The target is ATP synthase subunit delta from Eubacteriales.

Target sequence: MKQIAINYGKVLFLLGIDRQDIKQTEEIWNGSEPLREAMNSPVVSGEAKKHLIEKIFPEKMQPFLKVVSEHHEEALLKEIFQSYEECYDDSHNIRRGILYYVEKPDEEQLALIEKRLCSQLKCSEVTLALESRPELVGGFVIRIGDLEIDRSLRGSINCLREKMARR

Starting minibinder sequence: RFEEVYEKMSPLLKDPESRETFYLLFEFLLSLISSGMSEVEAVERLLSSALQVFELSDEEEEEMRRIAREAIREFRRSQ

Predicted complex (target, then binder):
Amino acid sequence: MKQIAINYGKVLFLLGIDRQDIKQTEEIWNGSEPLREAMNSPVVSGEAKKHLIEKIFPEKMQPFLKVVSEHHEEALLKEIFQSYEECYDDSHNIRRGILYYVEKPDEEQLALIEKRLCSQLKCSEVTLALESRPELVGGFVIRIGDLEIDRSLRGSINCLREKMARR
Amino acid sequence: RFEEVYEKMSPLLKDPESRETFYLLFEFLLSLISSGMSEVEAVERLLSSALQVFELSDEEEEEMRRIAREAIREFRRSQ
């Protein structure tokens, strides 16, 4: 993620705009390739881009988007929204991570894992993205920032191999 | 753009990485002033944001407020 996009995301968070307006803006941007093409186009005038912003996006977001457009950084908007989400999560004590699985957990199993992680990490909420990793052979691995919890069969096999090599 | 303002503010903005974010925020607030936000509201929003990021003494907060007010007035004269 570019430092410029990180800075824009922090500014977006600090502006105090209602989260619903920010999320709606993100949905509009991500949902329309023609819009992204028009806003990123060097042949579309700055005034035409400002007009598009005024027609399409929530009123509270328009000043922010106009500054981004004036600086020609529209191509970074996806990364800018990602940086905003990181600021939001930090301010609300939300941790995000990835659960690597062999057999996909159902919703109830996932909820129990997330609840236990909240208790262990002393945070308000944990949200895990799910990603298949058959090479684990069995079990799962959880990554949240620098924390890794390896409960995989692959991890158990590697631990035994290391002990045997040290003999 | 606002080099003099940035130099006056930089001693109050003790974290260099947060400095760039804060300067960008200031630029956004100037755009909002051009769109009708009052100077008082813009100054208070800037200071509220600074207090979330930096530890400022009462004296440092008042100095930042003074610098921000001056910079906003200069911006409006240049309009």

The structures and binding effects described here are all computed predictions, not measurements.

Is the binder's S49->K variant predicted to bind more strongly than its parent, the starting design?

Prediction: No, more weakly. The replacement puts a long, positively charged side chain in place of a small serine in helix 3. Neither design can be placed reliably on the target, so contacts cannot explain the loss. The parent, always the best design so far, is unchanged.

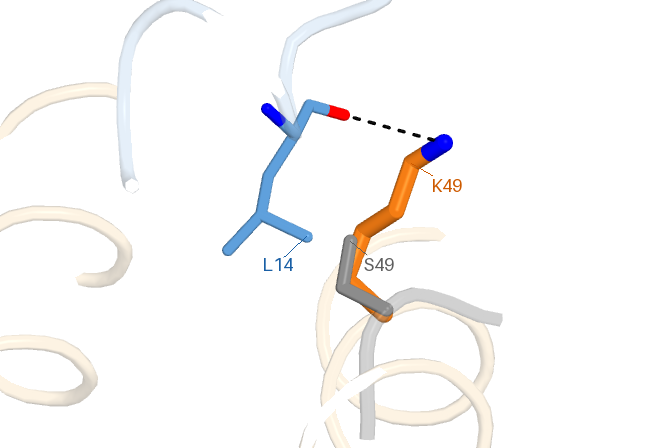
Binder S49->K with target L14, showing the old side chain in gray, the new one in orange and the target residue in blue. Only one of the repeated predictions is pictured each time, with dashes for its possible hydrogen bonds; the text counts only contacts that most of the models share.

Does Q52->H improve modelled binding, or is it a liability?

Prediction: Neither; it is neutral. Histidine and glutamine can both form hydrogen bonds, but the binding geometry is uncertain with either at this helix 3 position. Q52 stays.

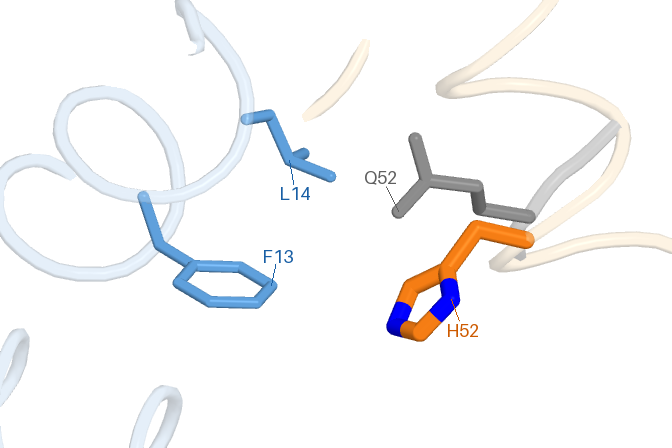
Binder Q52->H with target F13 and L14.

Should R1->A make the binder hold the target better?

Prediction: No, binding stays about the same. Removing the charged side chain from the binder's opening loop leaves its placement unresolved, and the replacement is dropped.

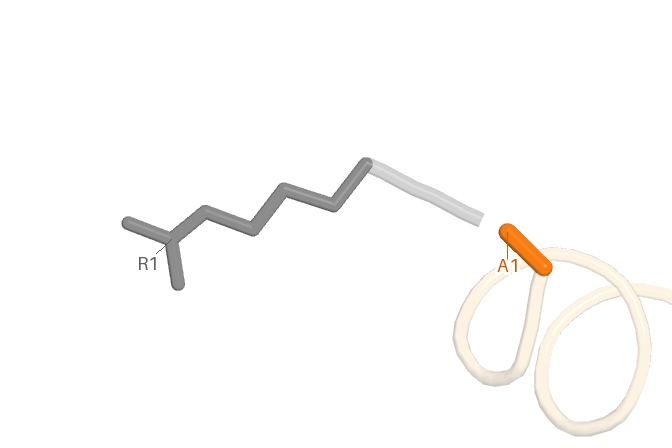
Binder R1->A, with the old binder laid onto the new pose and no target residue close enough to draw.

Does L25->H reduce the binder's predicted affinity?

Prediction: Yes, it reduces it. A polar ring replaces a hydrophobic side chain in helix 2. Losing nonpolar surface may be the cost, though there is no trustworthy pose to confirm this. L25 stays.

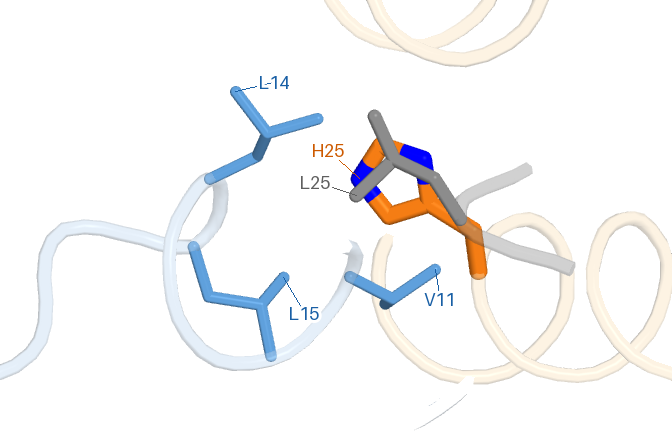
Binder L25->H with target V11, L14 and L15.

Is F28->Y a neutral change for computed binding?

Prediction: Yes, neutral. Tyrosine keeps the large ring in helix 2 and adds a hydroxyl. How the chains meet remains unclear, and the parent keeps F28.

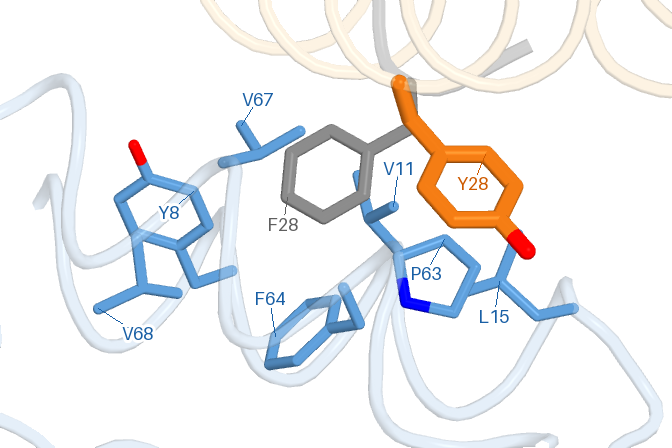
Binder F28->Y with target Y8, V11, L15, P63, F64, V67 and V68.

Is the R1->Y variant expected to outperform the parent?

Prediction: No, they perform alike, and neither has a dependable pose. Arginine, alanine and tyrosine all fare similarly, suggesting that this terminal side chain matters little. R1 stays.

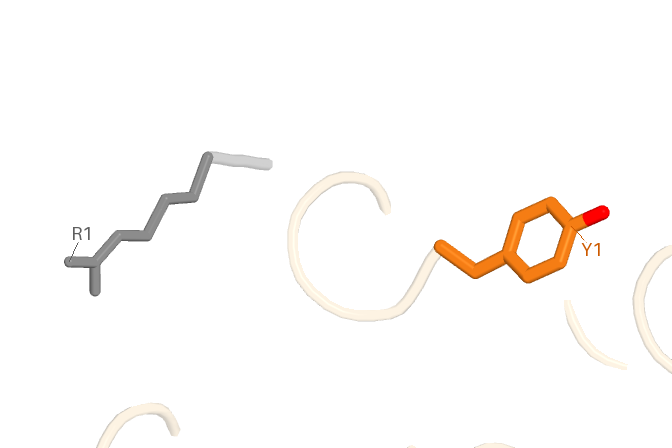
Binder R1->Y, with the old binder overlaid on the new pose and no target residue near enough to show.

Is the L32->M variant a stronger predicted binder than the parent?

Prediction: Yes, far stronger. The binder now takes a well-defined position, with M32 in helix 2 resting against target L15 and P63. Methionine's flexible, unbranched chain may bridge these nonpolar residues better than leucine can, although the earlier pose is too uncertain for a direct comparison. This variant becomes the parent.

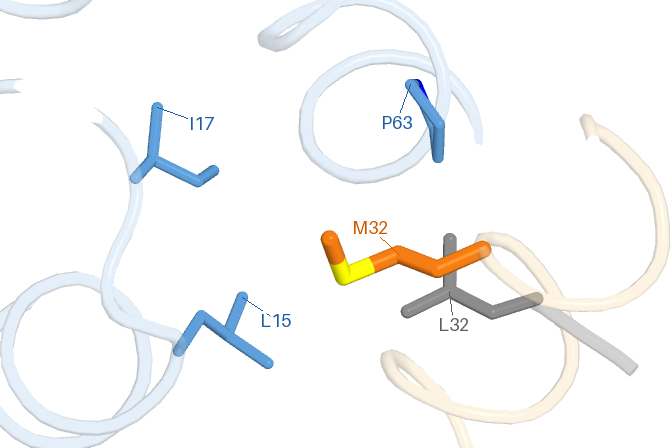
Binder L32->M with target L15, I17 and P63.

Does L24->I help modelled binding, or is it a liability?

Prediction: It is a liability. In helix 2, L24 lies against target N7, Y8 and V11, whereas isoleucine reaches only V11. Binder S31 also loses its packing against target P63. The two side chains are isomers, so branching closer to the backbone probably gives the wrong shape. L24 stays.

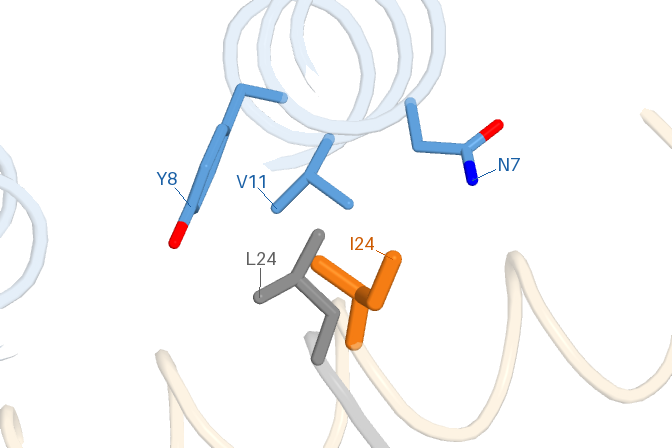
Binder L24->I with target N7, Y8 and V11.

Should L25->F make the binder grip the target better?

Prediction: No, it binds far worse. The parent's L25 sits against target V11 and L15, but with phenylalanine the binder can no longer be positioned reliably. The ring is plausibly too bulky, so hydrophobicity alone seems insufficient here. The parent stands.

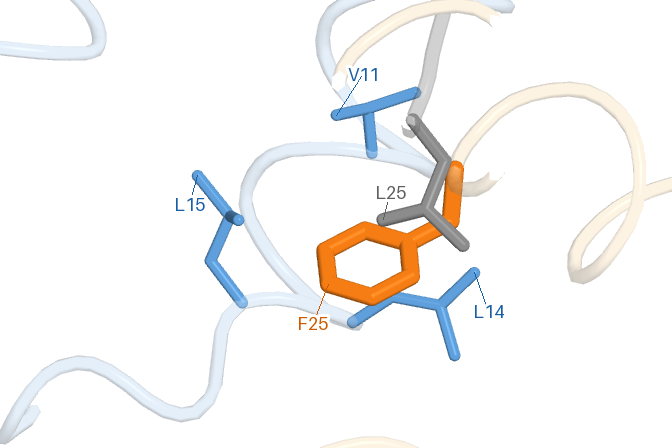
Binder L25->F with target V11, L14 and L15.

Does R45->Q lower the computed affinity?

Prediction: Yes, sharply. From helix 3, R45 leans on target L15 and hydrogen-bonds to its backbone. The shorter, uncharged glutamine bonds to the backbone of target L14 instead and gives up that packing. Binder L25, F28 and S31 also lose packing against target L15, V68 and P63, respectively. Arginine's reach may help seat the whole interface, and R45 is retained.

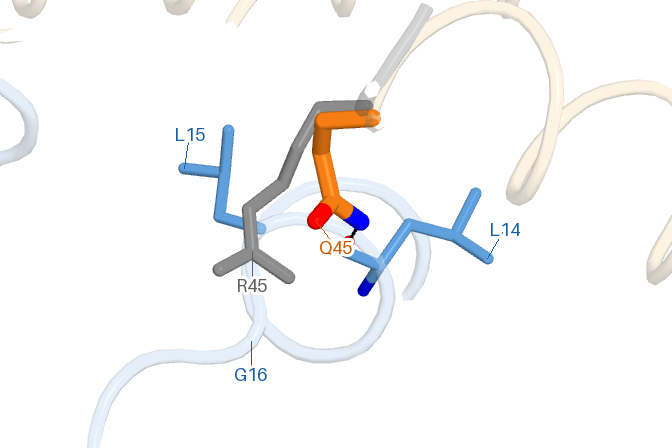
Binder R45->Q with target L14, L15 and G16.

Is L25->M neutral as far as predicted binding goes?

Prediction: No, it is detrimental. Methionine keeps contact with target V11 but loses L15. Binder M32 picks up target I17, while binder F28 parts from target V68. Leucine's compact, branched tip seems to suit this spot better, and it stays.

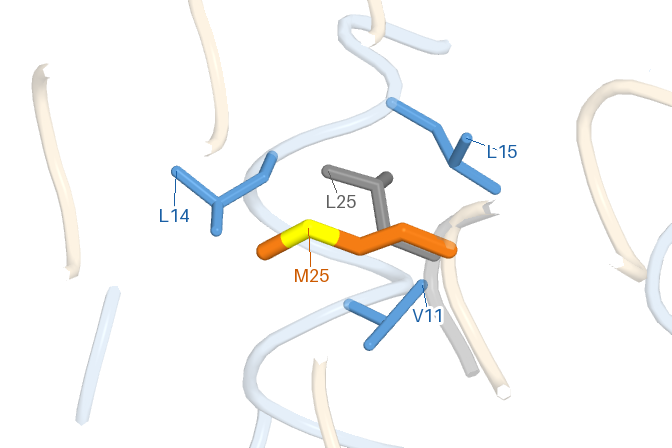
Binder L25->M with target V11, L14 and L15.

Is the S31->A variant expected to outperform the parent at binding?

Prediction: Yes, it outperforms. S31, in helix 2, touches target P63 and hydrogen-bonds to its backbone, whereas alanine only grazes target P63 and V67. Binder E17 gains a hydrogen bond to target Q3 and binder M32 reaches target I17, though binder L25 and M32 both lose target L15. Alanine favors helices and is easier to shield from water, which may outweigh serine's hydrogen bond. S31->A joins L32->M in the parent.

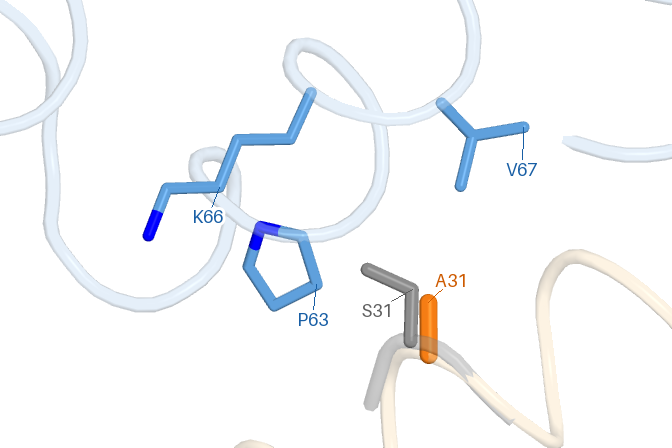
Binder S31->A with target P63, K66 and V67.

With A31 in place, is the L25->M variant a stronger modelled binder than the parent?

Prediction: No, far weaker. Either side chain contacts target V11, so the local contacts do not explain the drop. Elsewhere, binder F28 loses packing against target V68, as does binder R45 against target L15. Methionine may disturb how the surrounding interface sits. L25 stays.

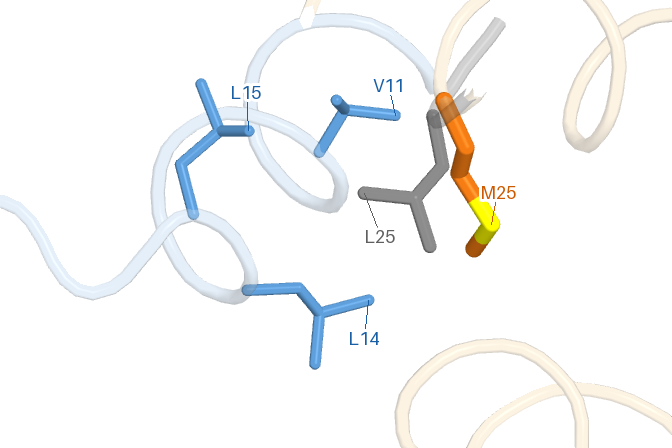
Binder L25->M alongside target V11, L14 and L15.

Does A31->I improve predicted binding, or does it hurt?

Prediction: It hurts badly. Alanine makes only light contact with target P63 and V67, yet enlarging it leaves the binder without a credible placement. Isoleucine probably crowds a close approach between helices: light contact need not mean spare room. A31 is kept.

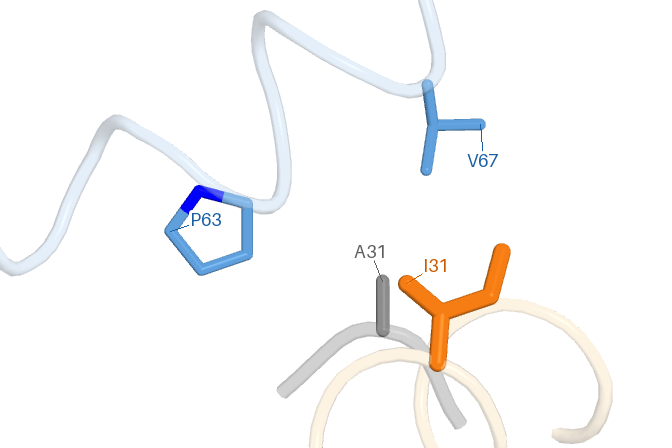
Binder A31->I with target P63 and V67.

Should F28->V make the design bind the target better?

Prediction: Yes, binding goes up. Phenylalanine touches target Y8, V11, L15, F64, V67 and V68, while valine keeps only L15, F64 and V67. However, binder L25 and M32 regain target L15 and binder E17 settles against target Q3, although binder L24 loses target V11. A smaller hydrophobic side chain may let its neighbors fit more comfortably. The replacement is carried into the parent.

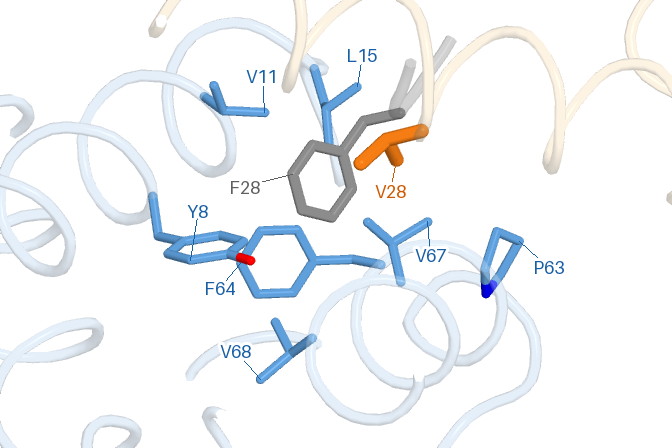
Binder F28->V with target Y8, V11, L15, P63, F64, V67 and V68.

Does S49->G reduce the expected affinity?

Prediction: No, it leaves it about as is. Serine rests on target L14, which glycine merely brushes. Binder V53 loses L14 as binder L25 gains it, and binder L24 regains target V11. Binder E27 also comes near the similarly negative target E70. These gains and costs may cancel, and S49 stays.

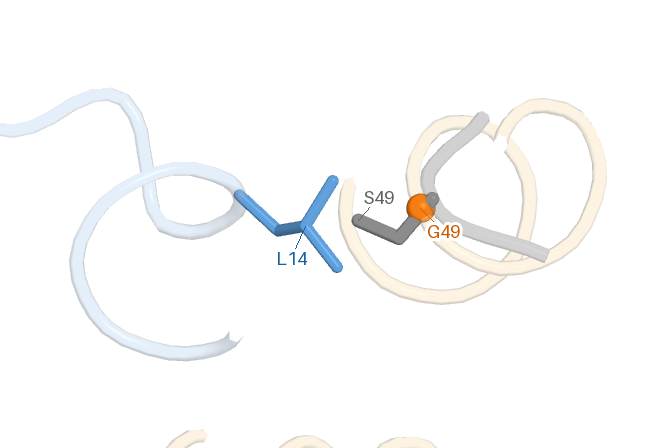
Binder S49->G with target L14.

Is E20->D a neutral change for modelled binding?

Prediction: Yes, neutral. In helix 2, E20 only skims target I4 and N7, and the shorter aspartate skims N7 alone. With the charge preserved and the contacts marginal, there is probably little to gain or lose. E20 stays.

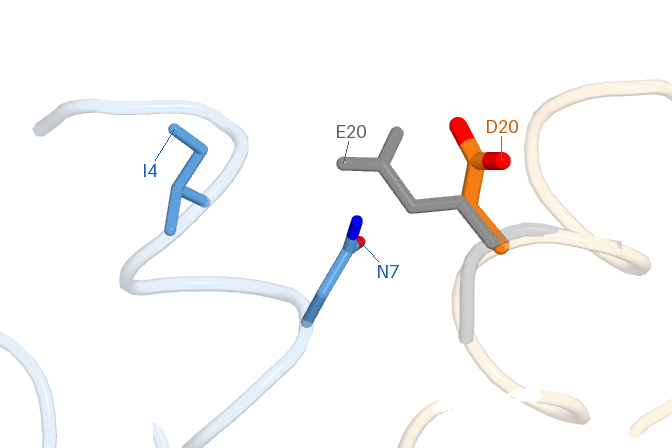
Binder E20->D with target I4 and N7.

The best design overall carries L32->M, S31->A and F28->V. It is predicted to bind far better than the start, through a confidently modelled interface.

Final sequence: RFEEVYEKMSPLLKDPESRETFYLLFEVLLAMISSGMSEVEAVERLLSSALQVFELSDEEEEEMRRIAREAIREFRRSQ

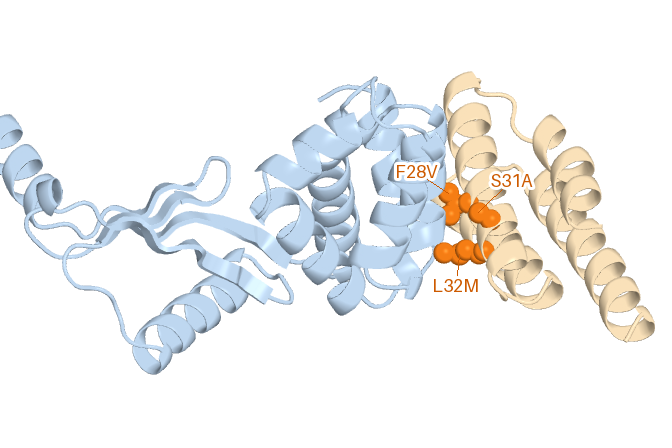
The whole final complex, with the target in pale blue, the binder in pale orange and the side chains changed by F28->V, S31->A and L32->M as orange spheres.

For this target, the predictions favor a binder helix whose nonpolar face matches the patch around target V11, L15, P63, F64 and V67. On the binder, that means leucine at 24 for target N7 and Y8, leucine at 25 for target V11 and L15, and a compact valine at 28 for target L15, F64 and V67. A small alanine at binder position 31 suits target P63, while a flexible methionine at 32 spans target L15, I17 and P63. From helix 3, the long arginine at binder position 45 is favored, reaching the backbone of target L15.

Around this core, binder T21 and E27 hydrogen-bond to target N7 and H71, and binder E17, L29 and V53 touch target Q3, L15 and L14, respectively, though no variant tests these positions. Binder S49 also meets target L14 and tolerates glycine.

The predictions argue against isoleucine at binder positions 24 and 31, histidine, phenylalanine or methionine at 25, glutamine at 45 and, without a reliable pose to say why, lysine at 49. They also prefer valine to an aromatic ring at 28, suggesting that side chains of the right size and shape matter more here than added bulk.